# Designing a minibinder against YgiN

The target is the quinol monooxygenase YgiN from Paraburkholderia, or possibly one domain of it. Its binding site combines helices, strands and an extended loop, and the starting binder is a helical protein of 94 residues.

Target sequence: MKFTVLAAASFAAVALFSNAASAAQSETLAADPVYAVVHVDIEPPKVPDALPALRAFEAQAKQDPAVASIDILQQTGAENHFTLVEVLKSKAAYDAFVSRPYVRTLRETLQPILGGPFDERLHHVMP

Starting binder: MSLLERGDEILAWVERALRERRERRGGGGDDDDDDARALAAAEEVVARAAARASEEESRSSEEEDRARDVFNRAHDEVADLWASLFPDDYRRRR

Backbone model:
Amino acid sequence: MKFTVLAAASFAAVALFSNAASAAQSETLAADPVYAVVHVDIEPPKVPDALPALRAFEAQAKQDPAVASIDILQQTGAENHFTLVEVLKSKAAYDAFVSRPYVRTLRETLQPILGGPFDERLHHVMP
Amino acid sequence: MSLLERGDEILAWVERALRERRERRGGGGDDDDDDARALAAAEEVVARAAARASEEESRSSEEEDRARDVFNRAHDEVADLWASLFPDDYRRRR
């Protein structure tokens, strides 16, 4: 994570703000969120079977300290397509998250009803 | 998920999809040969990705990102393979 611009933006002309800003920048520089965007293609007749697993996963992810937020989106007009927008607090948090038993449980539960393999792509917020 | 797990998931999906296609058509000799070729081609795609990702594996974040991209491309390559081999199958587009 690179926040070097933040330190440079704190000039001497506002020394009191610079000291407080430096402390706040230090806290901010400890995090660089990772957006894991996962497309989940469920075979259309199996969508009812997938919903309990997705809901259970969502509930556990909302309690997971590695997860800043999660949204499970169901595509309008194609209800068997879901997009999981998973925001992890950092790359280290992402690495911990993917090792969670409940994350593995979701993937194992959905595997027999997938219409295609999971498609997970990682992102950072555009500067 | 680990990159090896990604490869396993891709192949598990292919194997199940082929099994379901076979059940729908009732089985048969020529179709079983097509299934064997499809599985072998997908296995080769994943094996190439694993070998290439192993060459990229390191402690730097840039090398890890490139290894991850290798498997993103393997996912797309398997999807394209499936569409090429089974143009009447809507699994990828449902």

The target's loop runs from Pro112 to Phe118, with Glu43, Arg107, Asp119 and Arg121 supplying charges around the site. Every structure and outcome here is a computational prediction, not a measurement. Each mutant is built on, and compared with, the best design so far, called the incumbent.

## M1L and I10Y

The prediction for M1L with I10Y is that binding stays about level. Binder Leu1 lies against target Arg107 as methionine did, but loses the backbone hydrogen bond to target Tyr94. Tyr10, in the binder's first helix, takes over isoleucine's contact with target Pro117, suggesting room for a ring. The starting design remains the incumbent.

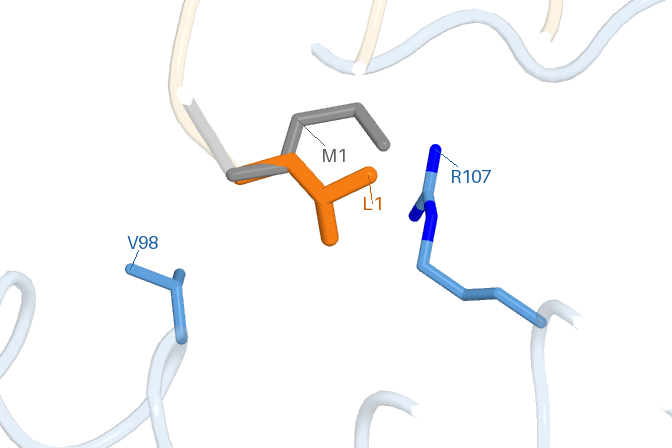
M1L near target Val98 and Arg107, with the old side chain gray, the new one orange and target residues blue. Here and below, any dashes link polar atoms that lie close in one sampled model; only those that persist from model to model count as bonds in the text.

## H75F and R92D

With H75F and R92D in place, the binder is predicted to fall far below the incumbent. No reliable bound structure emerges. His75, in the binder's third helix, had hydrogen-bonded to the backbone of target Pro117, which a phenyl ring cannot do. R92D reverses a charge near target Asp41, so either edit could be responsible.

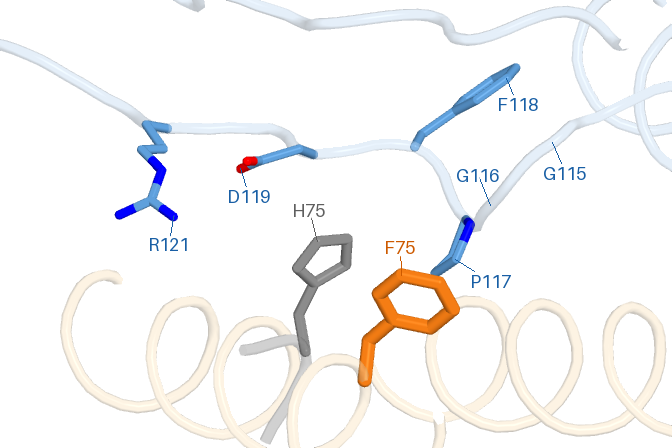
H75F beside target residues Gly115 to Asp119 and Arg121.

## W13K and R68Y

After W13K and R68Y, predicted binding is much looser, and the binder cannot be placed with confidence. Binder Trp13 had covered target Leu114 through Pro117 and hydrogen-bonded to the Leu114 backbone. Glycines leave this loop's backbone exposed, which probably suits a flat ring better than lysine. Replacing binder Arg68, which rested against target Leu122, may also contribute.

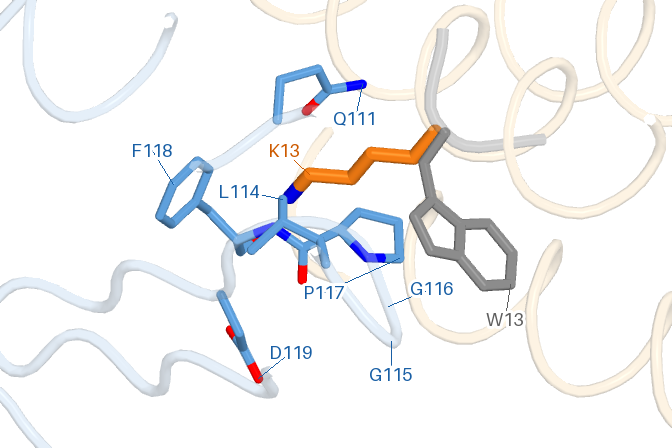
W13K laid onto the earlier design's pose, beside target Gln111 and Leu114 to Asp119.

## M1I and E20Q

For M1I with E20Q, the model gives improved binding. Binder Ile1 keeps methionine's contacts with target Tyr94 and Arg107 and adds a backbone hydrogen bond to target Glu120. In the first helix, Gln20 removes a negative charge near target Glu43, plausibly relieving repulsion. Either could help, and both carry forward in the new incumbent.

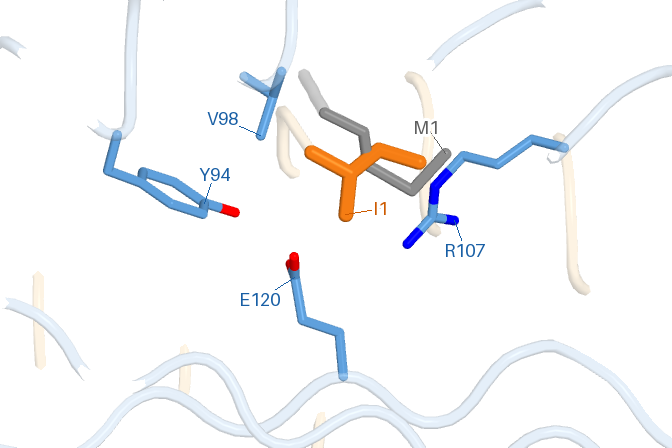
M1I among target Tyr94, Val98, Arg107 and Glu120.

## R16T and R94Q

Predicted binding for R16T with R94Q is essentially flat. Binder Arg16 had formed a salt bridge with target Glu43 and hydrogen bonds to the backbone of Gln111, Pro112 and Leu114. Threonine bonds only to Gln111, while the binder's terminal Gln94 just grazes target His81. New bonds from binder Gln20 and His75 to the loop's backbone may compensate. Neither edit is kept.

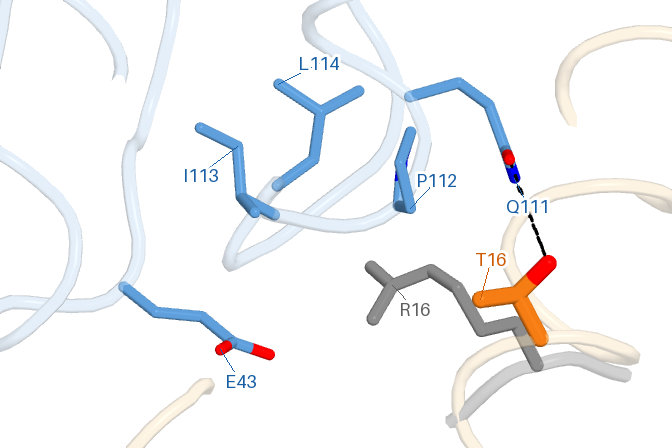
R16T near target Glu43 and Gln111 to Leu114.

## E9Y and R16K

Carrying E9Y and R16K, the mutant is expected to underperform the incumbent. Tyr9, in the binder's first helix, spreads from target Arg107 to Phe118 but gives up glutamate's salt bridge with Arg107. Binder Lys16 retains most of arginine's contacts, while binder Arg6 loses its bonds to target Asp119 and Glu120. Wider contact apparently fails to repay the lost charge pairs.

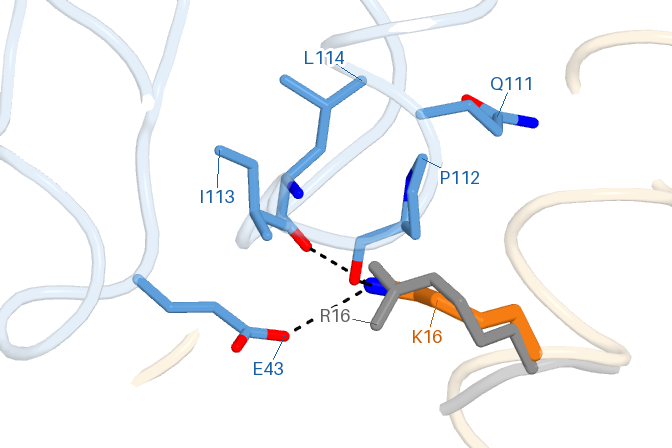
R16K near target Glu43 and Gln111 to Leu114.

## D76L and R91K

After D76L and R91K, the model expects far looser binding and finds no dependable arrangement. Asp76, in the binder's third helix, had paired with target Arg121, which leucine cannot do. Binder Arg91 had paired with target Glu43, and lysine preserves that charge. D76L is therefore the likelier cause, though it is not tested alone.

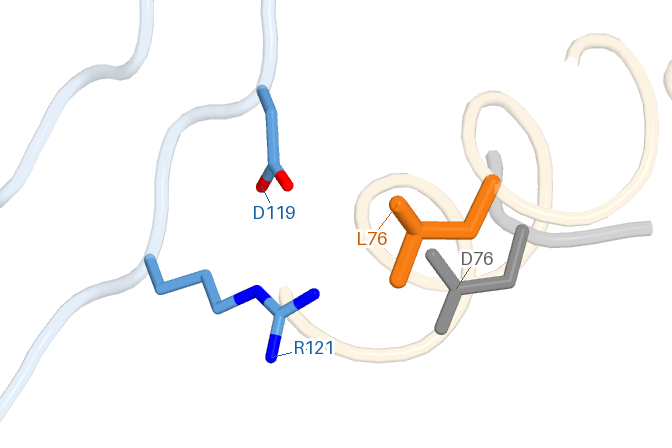
D76L beside target Asp119 and Arg121.

## E64I and D65E

The model reports severely impaired binding for E64I with D65E. Glu64, in the binder's third helix, formed a salt bridge with target Lys91, which isoleucine merely brushes. Binder position 65 has no persistent target contact in either form. The missing charge pair is the most visible explanation.

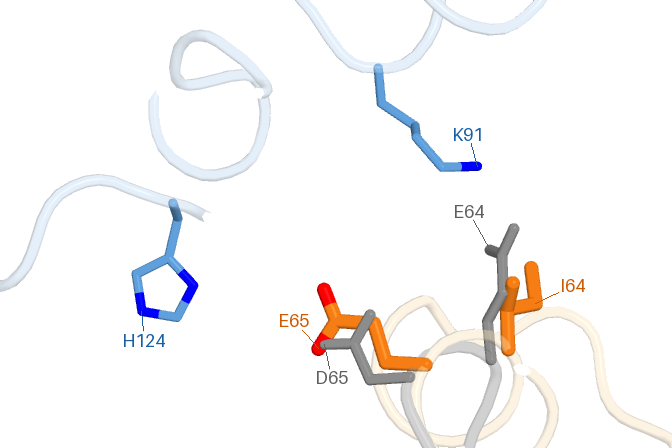
E64I and D65E with target Lys91 and His124.

## I10M, A12L and Y90F

For I10M, A12L and Y90F together, predicted binding goes up. Binder Met10 stays against target Pro117, Leu12 loses alanine's backbone bond to target Gln111, and Phe90 gives up tyrosine's contact with target Glu43 and Pro44. Elsewhere, binder Glu9 and Asn72 gain backbone hydrogen bonds, and binder Arg93 replaces Arg91 as a partner for Glu43. The benefit may thus be indirect. All three edits join the incumbent.

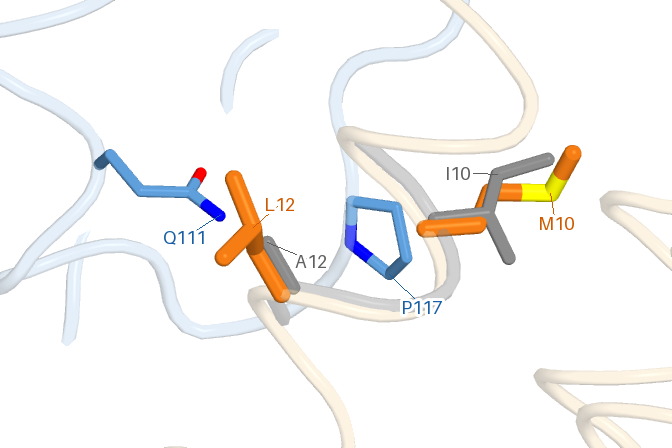
I10M and A12L near target Gln111 and Pro117.

## I1E, E9D and R16G

With I1E, E9D and R16G, the binder is predicted to trail the incumbent by a wide margin. Binder Glu1 gains a salt bridge with target Arg107 but sits near the like-charged Glu120. Asp9 keeps its Arg107 pairing and loses the bond to target Gln111. Gly16 abandons arginine's whole network and, being flexible, may also destabilize the first helix.

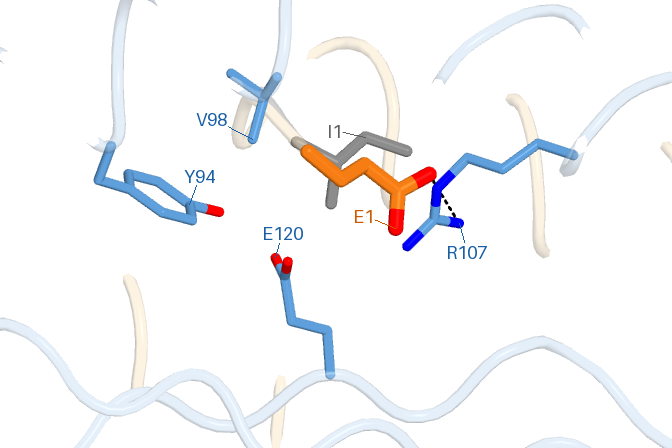
I1E among target Tyr94, Val98, Arg107 and Glu120.

## E5D and D76H

After E5D and D76H, modelled binding is much weaker. Binder His76 touches and hydrogen-bonds to target Arg121, but the salt bridge is gone. Shortening binder Glu5 removes a faint contact with target Arg104, and binder Ile1 also loses its hold. Together with D76L, this suggests that position 76 benefits from a negative charge, even with target Asp119 nearby.

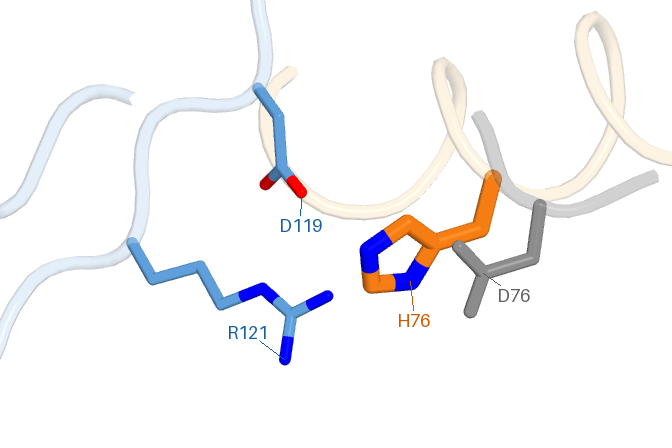
D76H beside target Asp119 and Arg121.

## E9N, R16E and R68E

Model output for E9N, R16E and R68E shows greatly impaired binding. Binder Asn9 forfeits the salt bridge to target Arg107, and Glu16 disengages, perhaps repelled by target Glu43. Binder Glu68 still meets target Leu122, but binder Arg6 and Glu64 lose their salt bridges. With so many charge pairs gone, no single edit can be blamed.

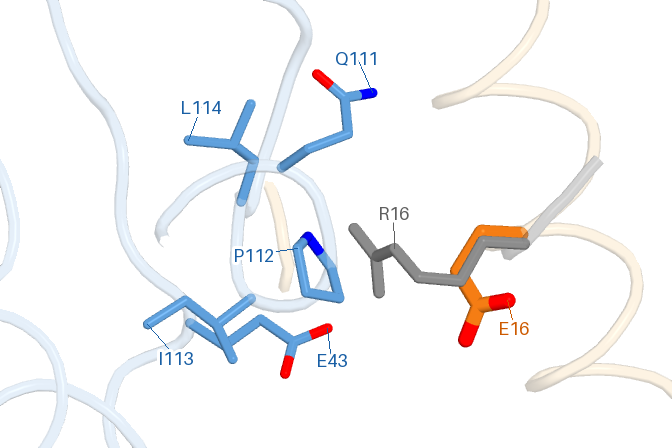
R16E near target Glu43 and Gln111 to Leu114.

## L12E and H75R

The prediction for L12E with H75R is that binding goes down. Binder Glu12 contacts target Gln111 more fully than leucine did, and Arg75 adds hydrogen bonds to the backbone of target Pro117 and Phe118. However, binder Arg6 loses its bonds to target Asp119 and Glu120. One inference is that the larger, charged Arg75 disturbs that neighborhood.

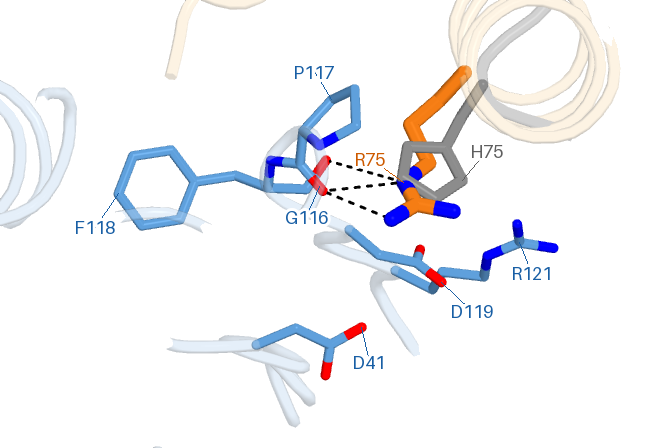
H75R near target Asp41, Gly116 to Asp119, and Arg121.

## A79V and R94Q

With A79V and R94Q, the mutant is predicted to outbind the incumbent. Val79, in the binder's third helix, just reaches target Pro117, which alanine did not. Binder Gln94 preserves the backbone bonds to target Asn80 and His81, and binder Glu9 gains contact with target Phe118. Valine may improve the fit around the proline, but its effect is not isolated. Both edits are kept.

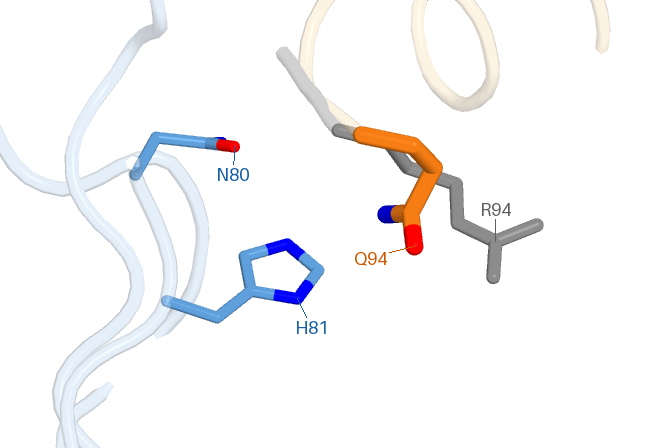
R94Q beside target Asn80 and His81.

## I1N and W13V

After I1N and W13V, the binder is expected to hold far more loosely. Binder Asn1 loses isoleucine's contacts with target Tyr94, Arg107 and Glu120. Val13 still touches the target loop, but misses Gly115 and cannot make the indole's hydrogen bond to Leu114. As with W13K, losing the ring is a plausible cause.

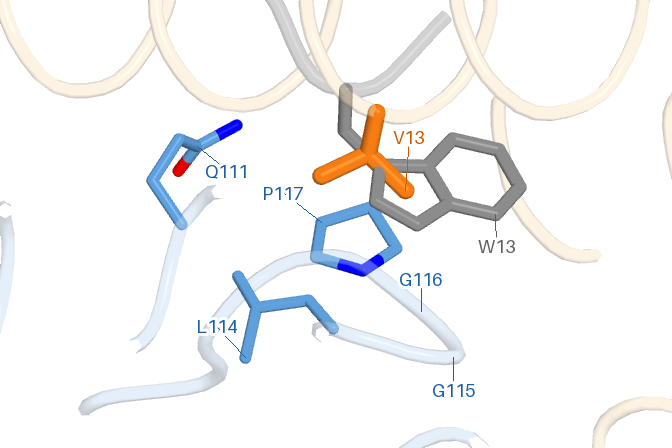
W13V beside target Gln111 and Leu114 to Pro117.

## E63L and F86D

For E63L with F86D, the model gives sharply impaired binding. Neither binder position, in the third helix and a later loop respectively, holds a lasting target contact before or after. The contacts do not explain so large a drop, although exchanging charged and hydrophobic residues might disturb the binder's own fold.

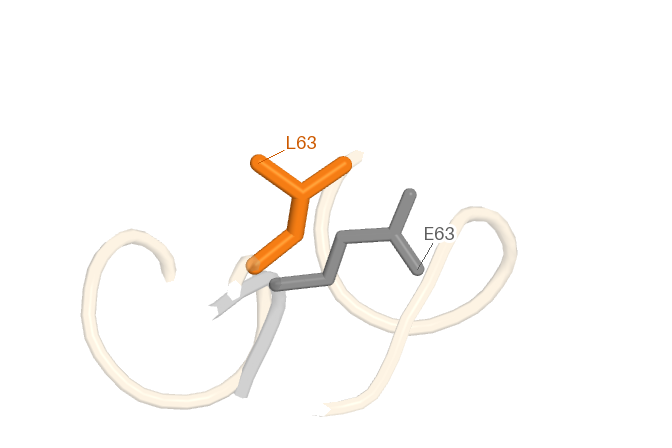
E63L, with no target residue close enough to be drawn.

## The final design

The best design combines M1I, I10M, A12L, E20Q, A79V, Y90F and R94Q. Its predicted binding is far better than the starting design's, and its interface is modelled with confidence.

Final binder: ISLLERGDEMLLWVERALRQRRERRGGGGDDDDDDARALAAAEEVVARAAARASEEESRSSEEEDRARDVFNRAHDEVVDLWASLFPDDFRRRQ

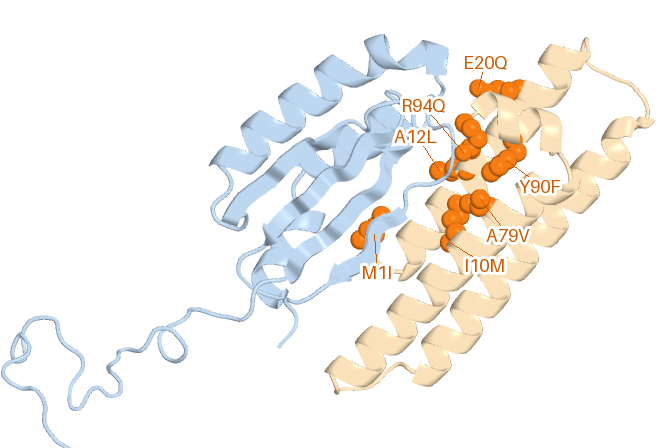
The final complex, with the target pale blue, the binder pale orange and side chains that differ from the start as orange spheres.

## What the target wants

Because edits come in groups, these preferences are inferences. The predictions favor covering the target's loop with a broad, hydrogen-bonding ring at binder position 13, supported around target Pro117 by binder Met10, His75 and perhaps Val79. At binder position 1, they favor a hydrophobic side chain against target Arg107.

Around this center, they favor complementary charges: binder Glu9 with target Arg107, Glu64 with Lys91, Asp76 with Arg121, and Arg6 with Asp119. Near target Glu43, binder Arg16, Arg93 and neutral Gln20 fit well, although position 16 appears to tolerate threonine.

The predictions argue against stripping these acidic binder residues of their charge, placing acids near target Glu43, or replacing binder Trp13 or His75. Extra contacts need not improve predicted binding, and even residues away from the interface deserve caution.